# Mutating a nanobody against a gammaproteobacterial cupin

The target is a cupin from Gammaproteobacteria, possibly a single domain of the full protein.

Target sequence: MKNFYFCKILSLLVLIVWSGQLYAADAPLNTTFELPAMLQGQEMRIVEVNLAPGQASSPHRHNAHVYVYVLQGEVEMQVRGGPIRRLKVGDTFYELPDDIHQVSRNVSTSAPAKFLVHMIKKAGEPATVPVP

Starting nanobody: QVQLVESGGGLVQAGGSLKVSCAASGRTFIILIFAWFRQAPGKEREFVSGIYIGGSTKYADSVKGRFTISRDNTKNTVSLQMDSLKPEDTAVYYCAALVVFLTVTRSNLAGVYWGQGTQVTVSS

The two are predicted to dock like this:
Amino acid sequence: MKNFYFCKILSLLVLIVWSGQLYAADAPLNTTFELPAMLQGQEMRIVEVNLAPGQASSPHRHNAHVYVYVLQGEVEMQVRGGPIRRLKVGDTFYELPDDIHQVSRNVSTSAPAKFLVHMIKKAGEPATVPVP
Amino acid sequence: QVQLVESGGGLVQAGGSLKVSCAASGRTFIILIFAWFRQAPGKEREFVSGIYIGGSTKYADSVKGRFTISRDNTKNTVSLQMDSLKPEDTAVYYCAALVVFLTVTRSNLAGVYWGQGTQVTVSS
Repeated sequence: MKNFYFCKILSLLVLIVWSGQLYAADAPLNTTFELPAMLQGQEMRIVEVNLAPGQASSPHRHNAHVYVYVLQGEVEMQVRGGPIRRLKVGDTFYELPDDIHQVSRNVSTSAPAKFLVHMIKKAGEPATVPVP
Repeated sequence: QVQLVESGGGLVQAGGSLKVSCAASGRTFIILIFAWFRQAPGKEREFVSGIYIGGSTKYADSVKGRFTISRDNTKNTVSLQMDSLKPEDTAVYYCAALVVFLTVTRSNLAGVYWGQGTQVTVSS
């Protein structure tokens, strides 16, 4: 009797959990790893950023060498004091350690945008720091 | 996989100049950092110079002002122009690269690759 209930509950939970886990398995990439000896004291952070239609992030800095690669949609990006750049799939954007990321926004009001962010930063430091 | 192949090593007299180069080949990658290391006989491999994809450079104190690193991001190549060479610069010079792969996966997102080295010999 007890084993029968346990088996039925597990079968039902597996179906629901499998559907939920498949959705969760598509969650945005966010990982950090220690860099080899040639970059002592630094780490690499790789983040997949998703911007909903019309979404923008606030001004910020990374205190890092940052390499952006656009995977989906179209975005505007600007380092403070530089030109606004319109980026589409396959386009890249670069930030220096002292740069402030002034504009990061999805230009579409109807479609999402997605891009990879690769950061080479001092280990243990925050990946993103808000600025006024 | 990424392969790094160095070229341009050789024999040169003290005070002379030499350019070593490294080309990266493989599938679907971006090189965030190129670097040069060197190893003299009986010594540990040491950092010489590095260049980030955005153009920022770093140099070991022993080569500042004499060596110039540059990269061509379209060809995936890095070069080290070595001027005012000294016998102490004699070593095997190794190219290294921090690579990211453009396809997002949960594994093998980045890696460091090394060339086989090129000999630089500076005679008195």

All structures and outcomes described here came from computational prediction, and none was measured in an experiment.

1. The first variant carried L32I in the nanobody's CDR1 (residues are numbered sequentially along each chain). L32 had rested against M44, Y67 and I120 on the target's strands. Computed binding went down relative to the starting design. I32 kept Y67 but no longer reached M44 or I120. Isoleucine is as large and as hydrophobic as leucine, but it branches closer to the backbone, so the likely problem was shape. The starting sequence remained the working design, the best so far and the basis for the next comparison.

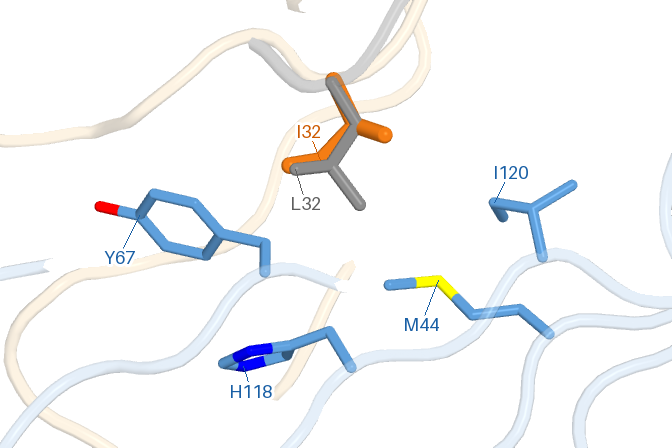
L32I, with the old side chain in gray, the new one in orange and target residues M44, Y67, H118 and I120 in blue. Here and below, any dashes link polar atoms that lie close in one sampled model; the text follows the consensus of the predictions, so the two can differ.

2. S56L replaced a CDR2 serine that had only grazed the target's H65 and L96. This variant was predicted to bind more weakly than the working design. L56 did settle against H65, but the nanobody also shifted on the target. A larger side chain at this edge may have been accommodated at the expense of the fit elsewhere. The serine stayed.

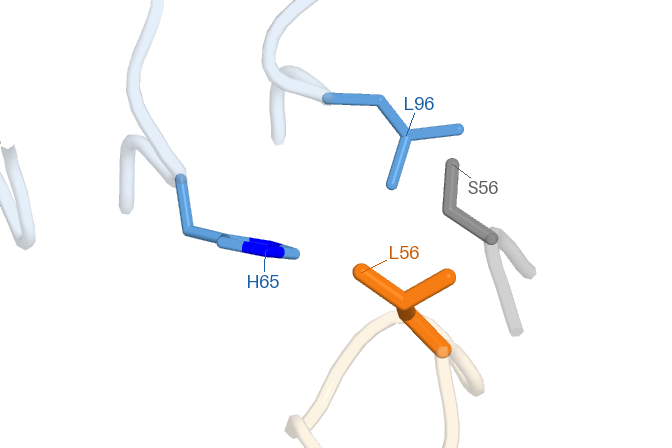
S56L beside target residues H65 and L96.

3. Also in CDR2, Y52N exchanged a tyrosine that lay against the target's H65 and I120 for a small amide. The mutation was predicted to be very harmful and was dropped. The variant could not be placed on the target with confidence, so its contacts could not be described. Asparagine is polar like tyrosine's hydroxyl but has nothing to match the broad ring, which suggested that the ring was an important support for the interface.

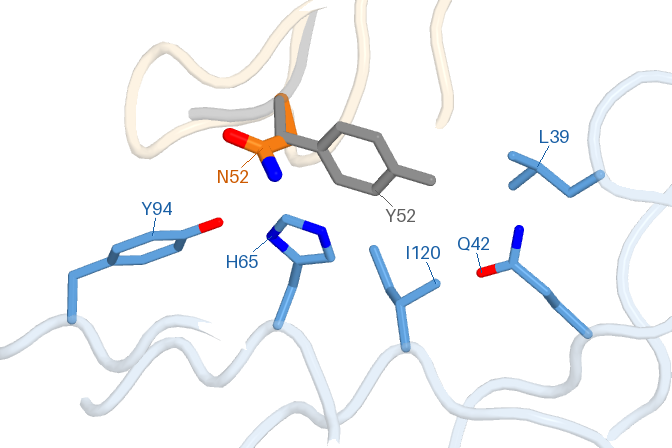
Y52N, laid onto the earlier design's pose, with target residues L39, Q42, H65, Y94 and I120.

4. I30T altered a CDR1 isoleucine whose partner on the target was Y67. Computed binding went up, and this variant became the working design. T30 still touched Y67, so the contacts alone did not explain the gain. Threonine keeps isoleucine's branch near the backbone while being smaller and more polar. It may have suited a partly exposed position, where a methyl group can meet the ring and a hydroxyl can face water.

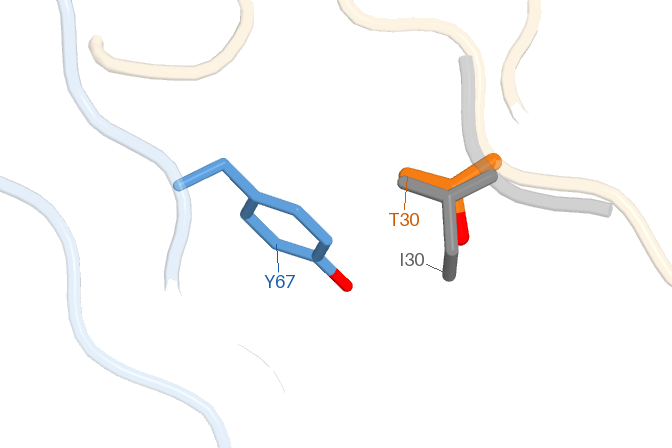
I30T next to target residue Y67.

5. G54N put a side chain on a CDR2 glycine that had made only faint contact with the target's Y94. The variant was expected to be a stronger binder than the working design. N54 both leaned on Y94 and formed a hydrogen bond with it, although the nanobody's L109 lost touch with the target's I46. A short amide is a good partner for tyrosine, which offers a flat face and a polar tip, and this pairing probably outweighed the loss. The working design now carried I30T and G54N.

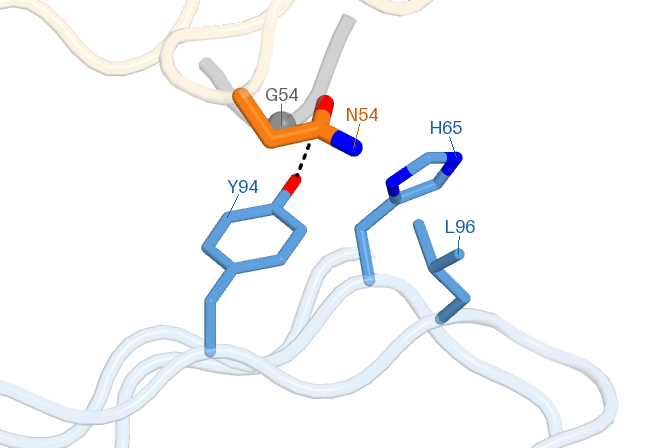
G54N with target residues H65, Y94 and L96.

6. In CDR3, T103P changed a threonine that had merely brushed the target's L29 and L116. The mutation was predicted to be harmful. P103 had no consistent contact with the target. Elsewhere, the nanobody's A110 gained the target's M44, but its I53 and L102 came away from the target's Y67, and its V100 from M44. Proline restricts the backbone and removes an amide hydrogen, so it may have reshaped the loop and displaced residues that did more of the binding. T103 was retained.

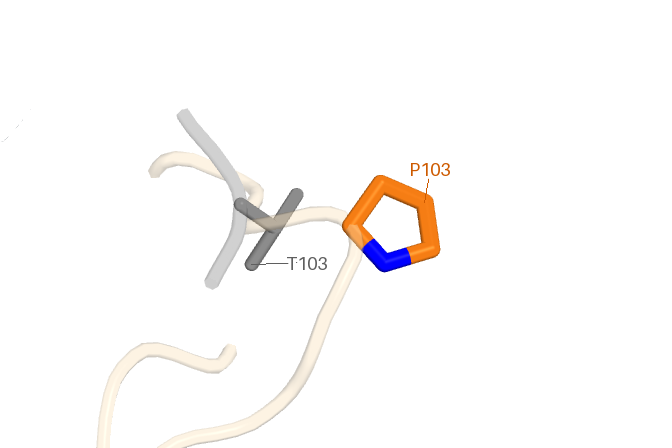
T103P, with the old binder laid onto the new pose and no target residue near enough to be drawn.

7. Y52L substituted leucine for the CDR2 tyrosine that contacted the target's H65 and I120. Computed binding fell sharply, and the working design stood. L52 held on to H65 but fell short of I120. The nanobody's L109 regained the target's I46, while its L102 left the target's Y67. Taken with Y52N, this suggested that neither polarity nor hydrophobicity was enough here without the length and flat surface of an aromatic ring.

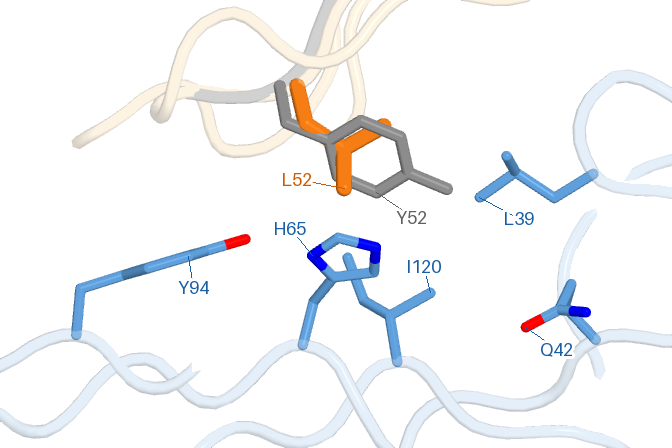
Y52L among target residues L39, Q42, H65, Y94 and I120.

8. L32I was tried again, this time alongside T30 and N54, where the CDR1 leucine touched the target's Y67 and I120. The variant was predicted to bind far more weakly than the working design and was set aside. As before, I32 was left with Y67 and lost I120. Seeing the same loss in different backgrounds strengthened the inference that leucine's shape was needed to span these side chains.

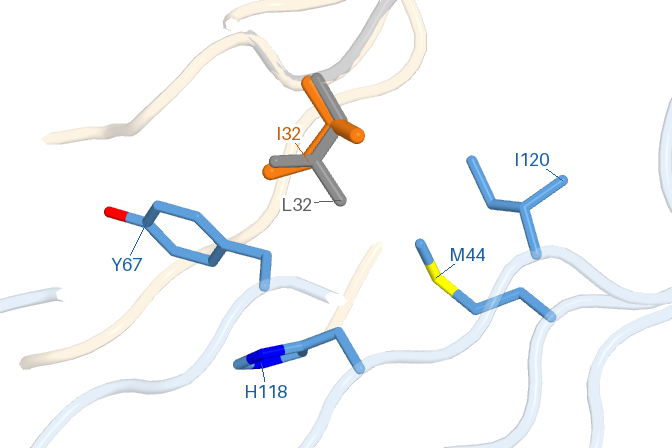
L32I in the newer background, with target residues M44, Y67, H118 and I120.

9. V100T swapped a methyl group for a hydroxyl on a CDR3 valine that had sat against the target's M44 and H118. The mutation was predicted to be helpful. T100 gave up M44 but stayed against H118 and added a hydrogen bond to it. The nanobody's L32 now reached H118 too, whereas its L102 lost the target's Y67. Threonine has nearly the same shape as valine, so it probably supplied a polar partner for the histidine without needing more room. V100T joined I30T and G54N in the working design.

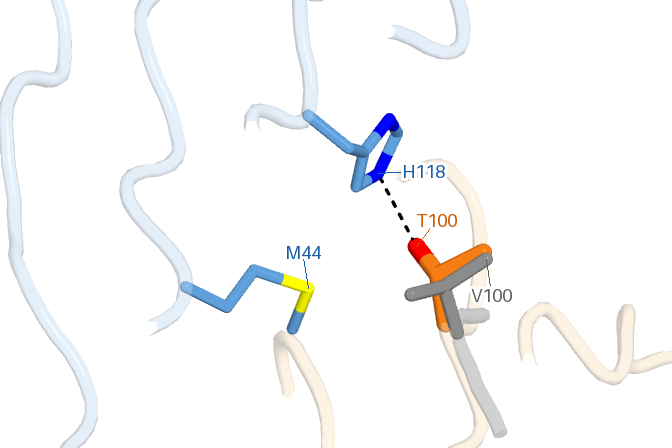
V100T near target residues M44 and H118.

10. L32E introduced a carboxylate in place of the CDR1 leucine, which by now lay against the target's Y67, H118 and I120. This variant was expected to be a much weaker binder, and leucine was kept. No reliable binding arrangement emerged. Glutamate can pair with histidine, but burying its charge among mostly nonpolar surfaces would be costly. Together with the isoleucine results, this implied that position 32 needed both a nonpolar side chain and the right shape.

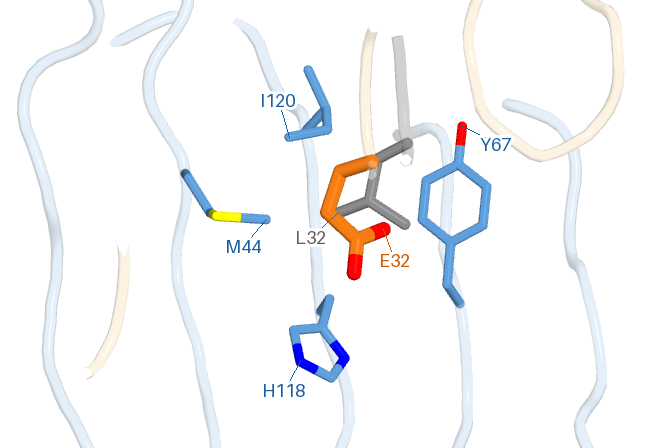
L32E with target residues M44, Y67, H118 and I120.

11. I33V trimmed a carbon from a CDR1 isoleucine in contact with M38, on a target loop, and I120, on a target strand. It was predicted to be harmless, with computed binding about the same. V33 kept M38 and touched the target's L39 instead of I120. Trading one hydrophobic neighbour for another apparently made little difference, so this position seemed more forgiving than position 32. With no clear gain, the working design kept I33.

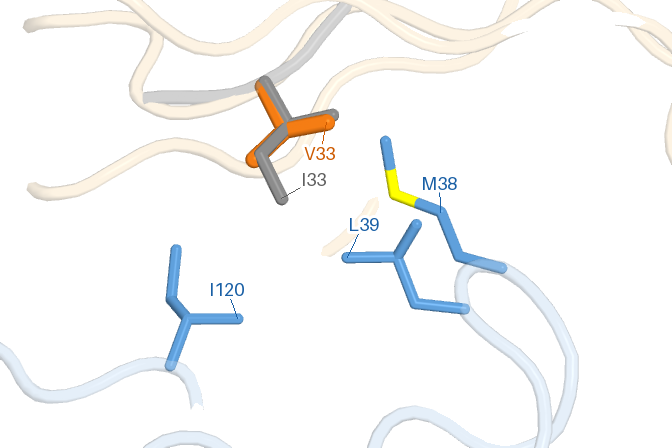
I33V beside target residues M38, L39 and I120.

12. T30F placed an aromatic ring in CDR1 where the threonine had been touching the target's Y67. Computed binding went down, so T30 remained. F30 reached the target's Y69 as well as Y67, and the added contact gave no account of the decline. Threonine had now fared better than both isoleucine and phenylalanine, which suggested that a small, partly polar side chain suited this spot better than a larger hydrophobic one.

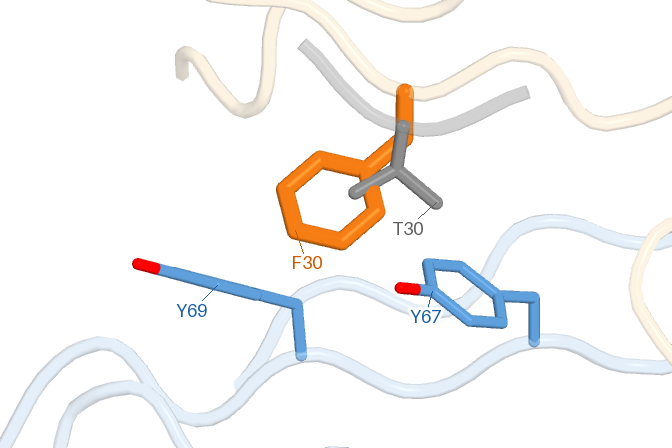
T30F next to target residues Y67 and Y69.

13. N54G restored the original CDR2 glycine, removing the asparagine that lay on the target's Y94 and shared a hydrogen bond with it. The variant was predicted to bind more weakly than the working design. G54 was left with only marginal contact to Y94. The nanobody's Y52 gained a hydrogen bond to the target's Q42, and its I33 lost the target's M38. The reversal supported the idea that the pairing with Y94 was still valuable after V100T, and N54 stayed.

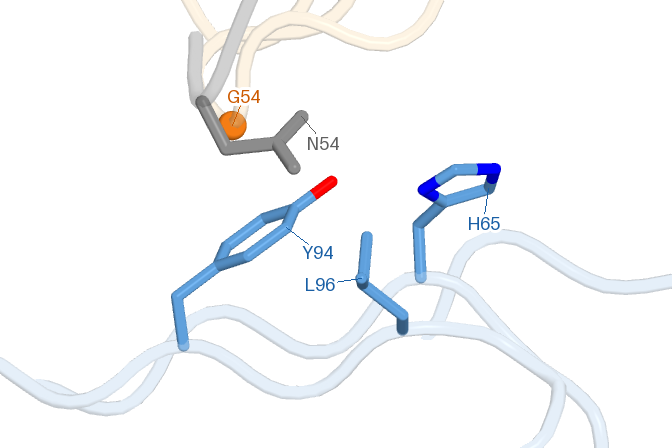
N54G with target residues H65, Y94 and L96.

14. S56N gave an amide to the CDR2 position where serine skimmed the target's H65 and L96. The mutation was predicted to be harmful and was not carried forward. N56 pressed against H65, as leucine had, without forming a hydrogen bond to the target. Because a polar and a nonpolar replacement both did worse than serine, size was a more likely cause than polarity.

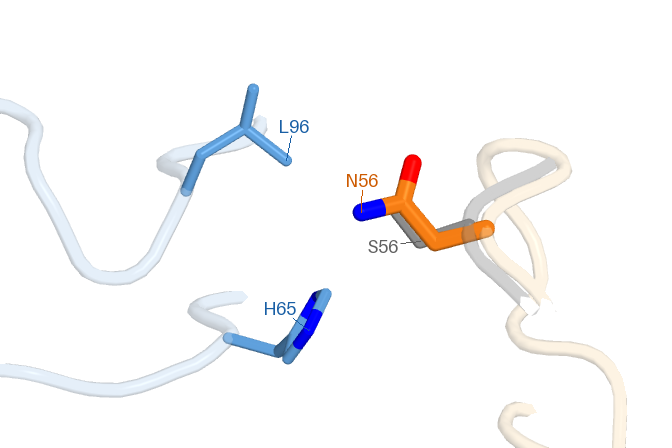
S56N beside target residues H65 and L96.

15. Y52F removed only the hydroxyl from the CDR2 tyrosine resting on the target's H65 and I120. Computed binding dropped, though less severely than with asparagine or leucine in earlier backgrounds. F52 preserved both contacts and added the target's L39, while the nanobody's R106 stopped leaning on the target's L29. The ring therefore seemed to do much of the work. The hydroxyl evidently contributed too, but its role was unclear, since it had no hydrogen bond to the target in the working design. Y52 was kept.

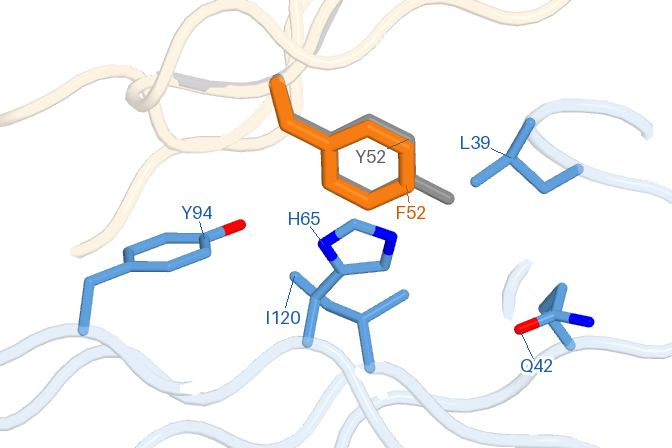
Y52F among target residues L39, Q42, H65, Y94 and I120.

16. A110L enlarged a CDR3 alanine that touched F33 on a target strand. The variant was expected to be a weaker binder than the working design, which was left unchanged. L110 extended to the target's M44 and I46 while keeping F33, but the nanobody's L98 lost the target's I120. Leucine matched the hydrophobic character of this patch, yet its bulk may have kept the rest of the loop from seating closely.

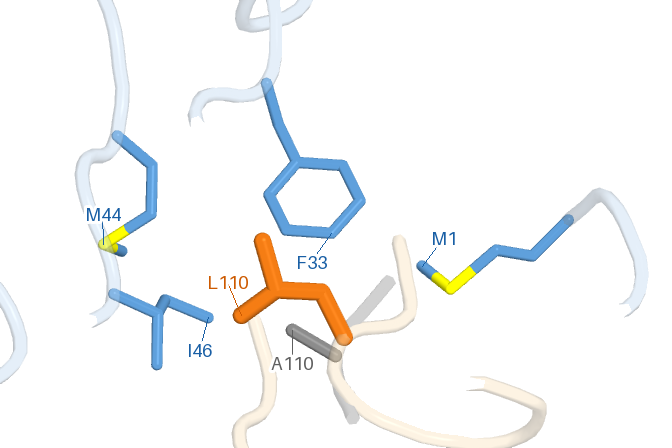
A110L with target residues M1, F33, M44 and I46.

17. A110V made a smaller addition to the same CDR3 alanine, whose methyl group met the target's F33. This mutation was predicted to be harmful, and alanine stayed. V110 contacted the target's F33, M44 and I46 with no losses elsewhere, so the contacts did not explain the result. It also showed that the loss at L98 in the leucine variant could not be the whole story for this position. Limited room, or a backbone shape that preferred alanine, would fit both variants.

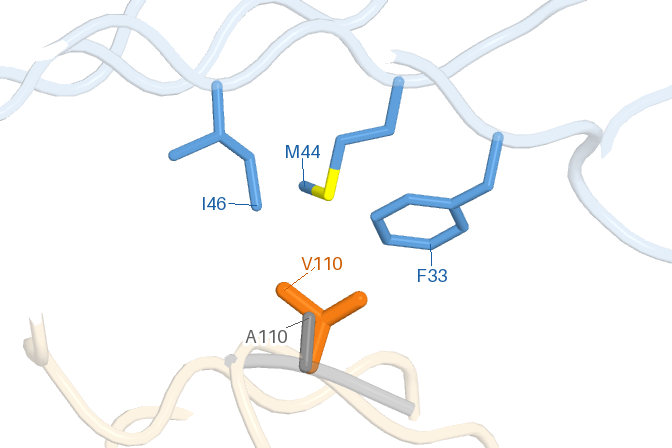
A110V with target residues F33, M44 and I46.

18. L98W put tryptophan in place of a CDR3 leucine nestled among the target's L35, M38, M44 and I120. Computed binding went down steeply. W98 touched the target's L35, P36 and M38 but no longer met M44 or I120. The large, rigid ring probably could not fit where leucine had bridged the target's loop and strands, and lay along the loop instead. The mutation was discarded.

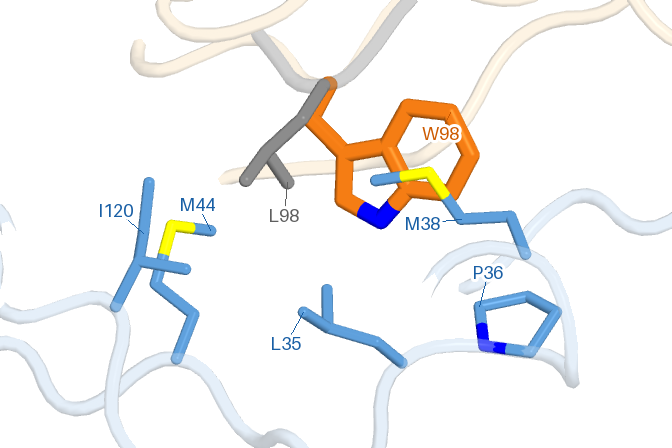
L98W among target residues L35, P36, M38, M44 and I120.

The best design overall was the working design from variant 9, carrying I30T, G54N and V100T. It was predicted to bind far more tightly than the starting nanobody, and its interface was modelled with confidence.

Final nanobody: QVQLVESGGGLVQAGGSLKVSCAASGRTFTILIFAWFRQAPGKEREFVSGIYINGSTKYADSVKGRFTISRDNTKNTVSLQMDSLKPEDTAVYYCAALVTFLTVTRSNLAGVYWGQGTQVTVSS

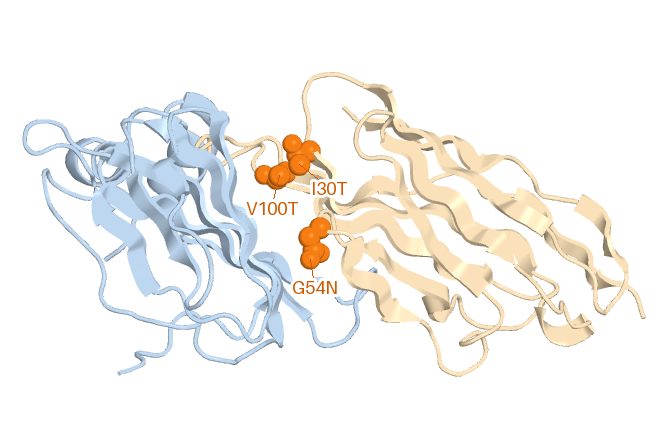
The whole final complex, with the target in pale blue, the nanobody in pale orange and the side chains that differ from the start as orange spheres.

For this target, the predictions favored a closely fitted, largely hydrophobic interface carried by the nanobody's L32, Y52 and L98. Position 32 called for leucine against the target's Y67, H118 and I120. Position 52 called for an aromatic ring, preferably tyrosine, against H65 and I120. At position 98, leucine joined the target's L35 and M38 to M44 and I120, while position 33 accepted either isoleucine or valine beside M38. The nanobody's F37, I53, L102, R106 and L109 also made contacts but were never varied, so their preferences remained unknown.

Around that core, the predictions favored small polar side chains facing the target's rings: threonine at 30 beside Y67, asparagine at 54 hydrogen bonded to Y94, and threonine at 100 hydrogen bonded to H118. They argued against isoleucine or glutamate at 32, losing the ring at 52, proline at 103, and extra bulk at 30, 56, 98 or 110. Enlarging those side chains often added contacts, yet computed binding fell each time.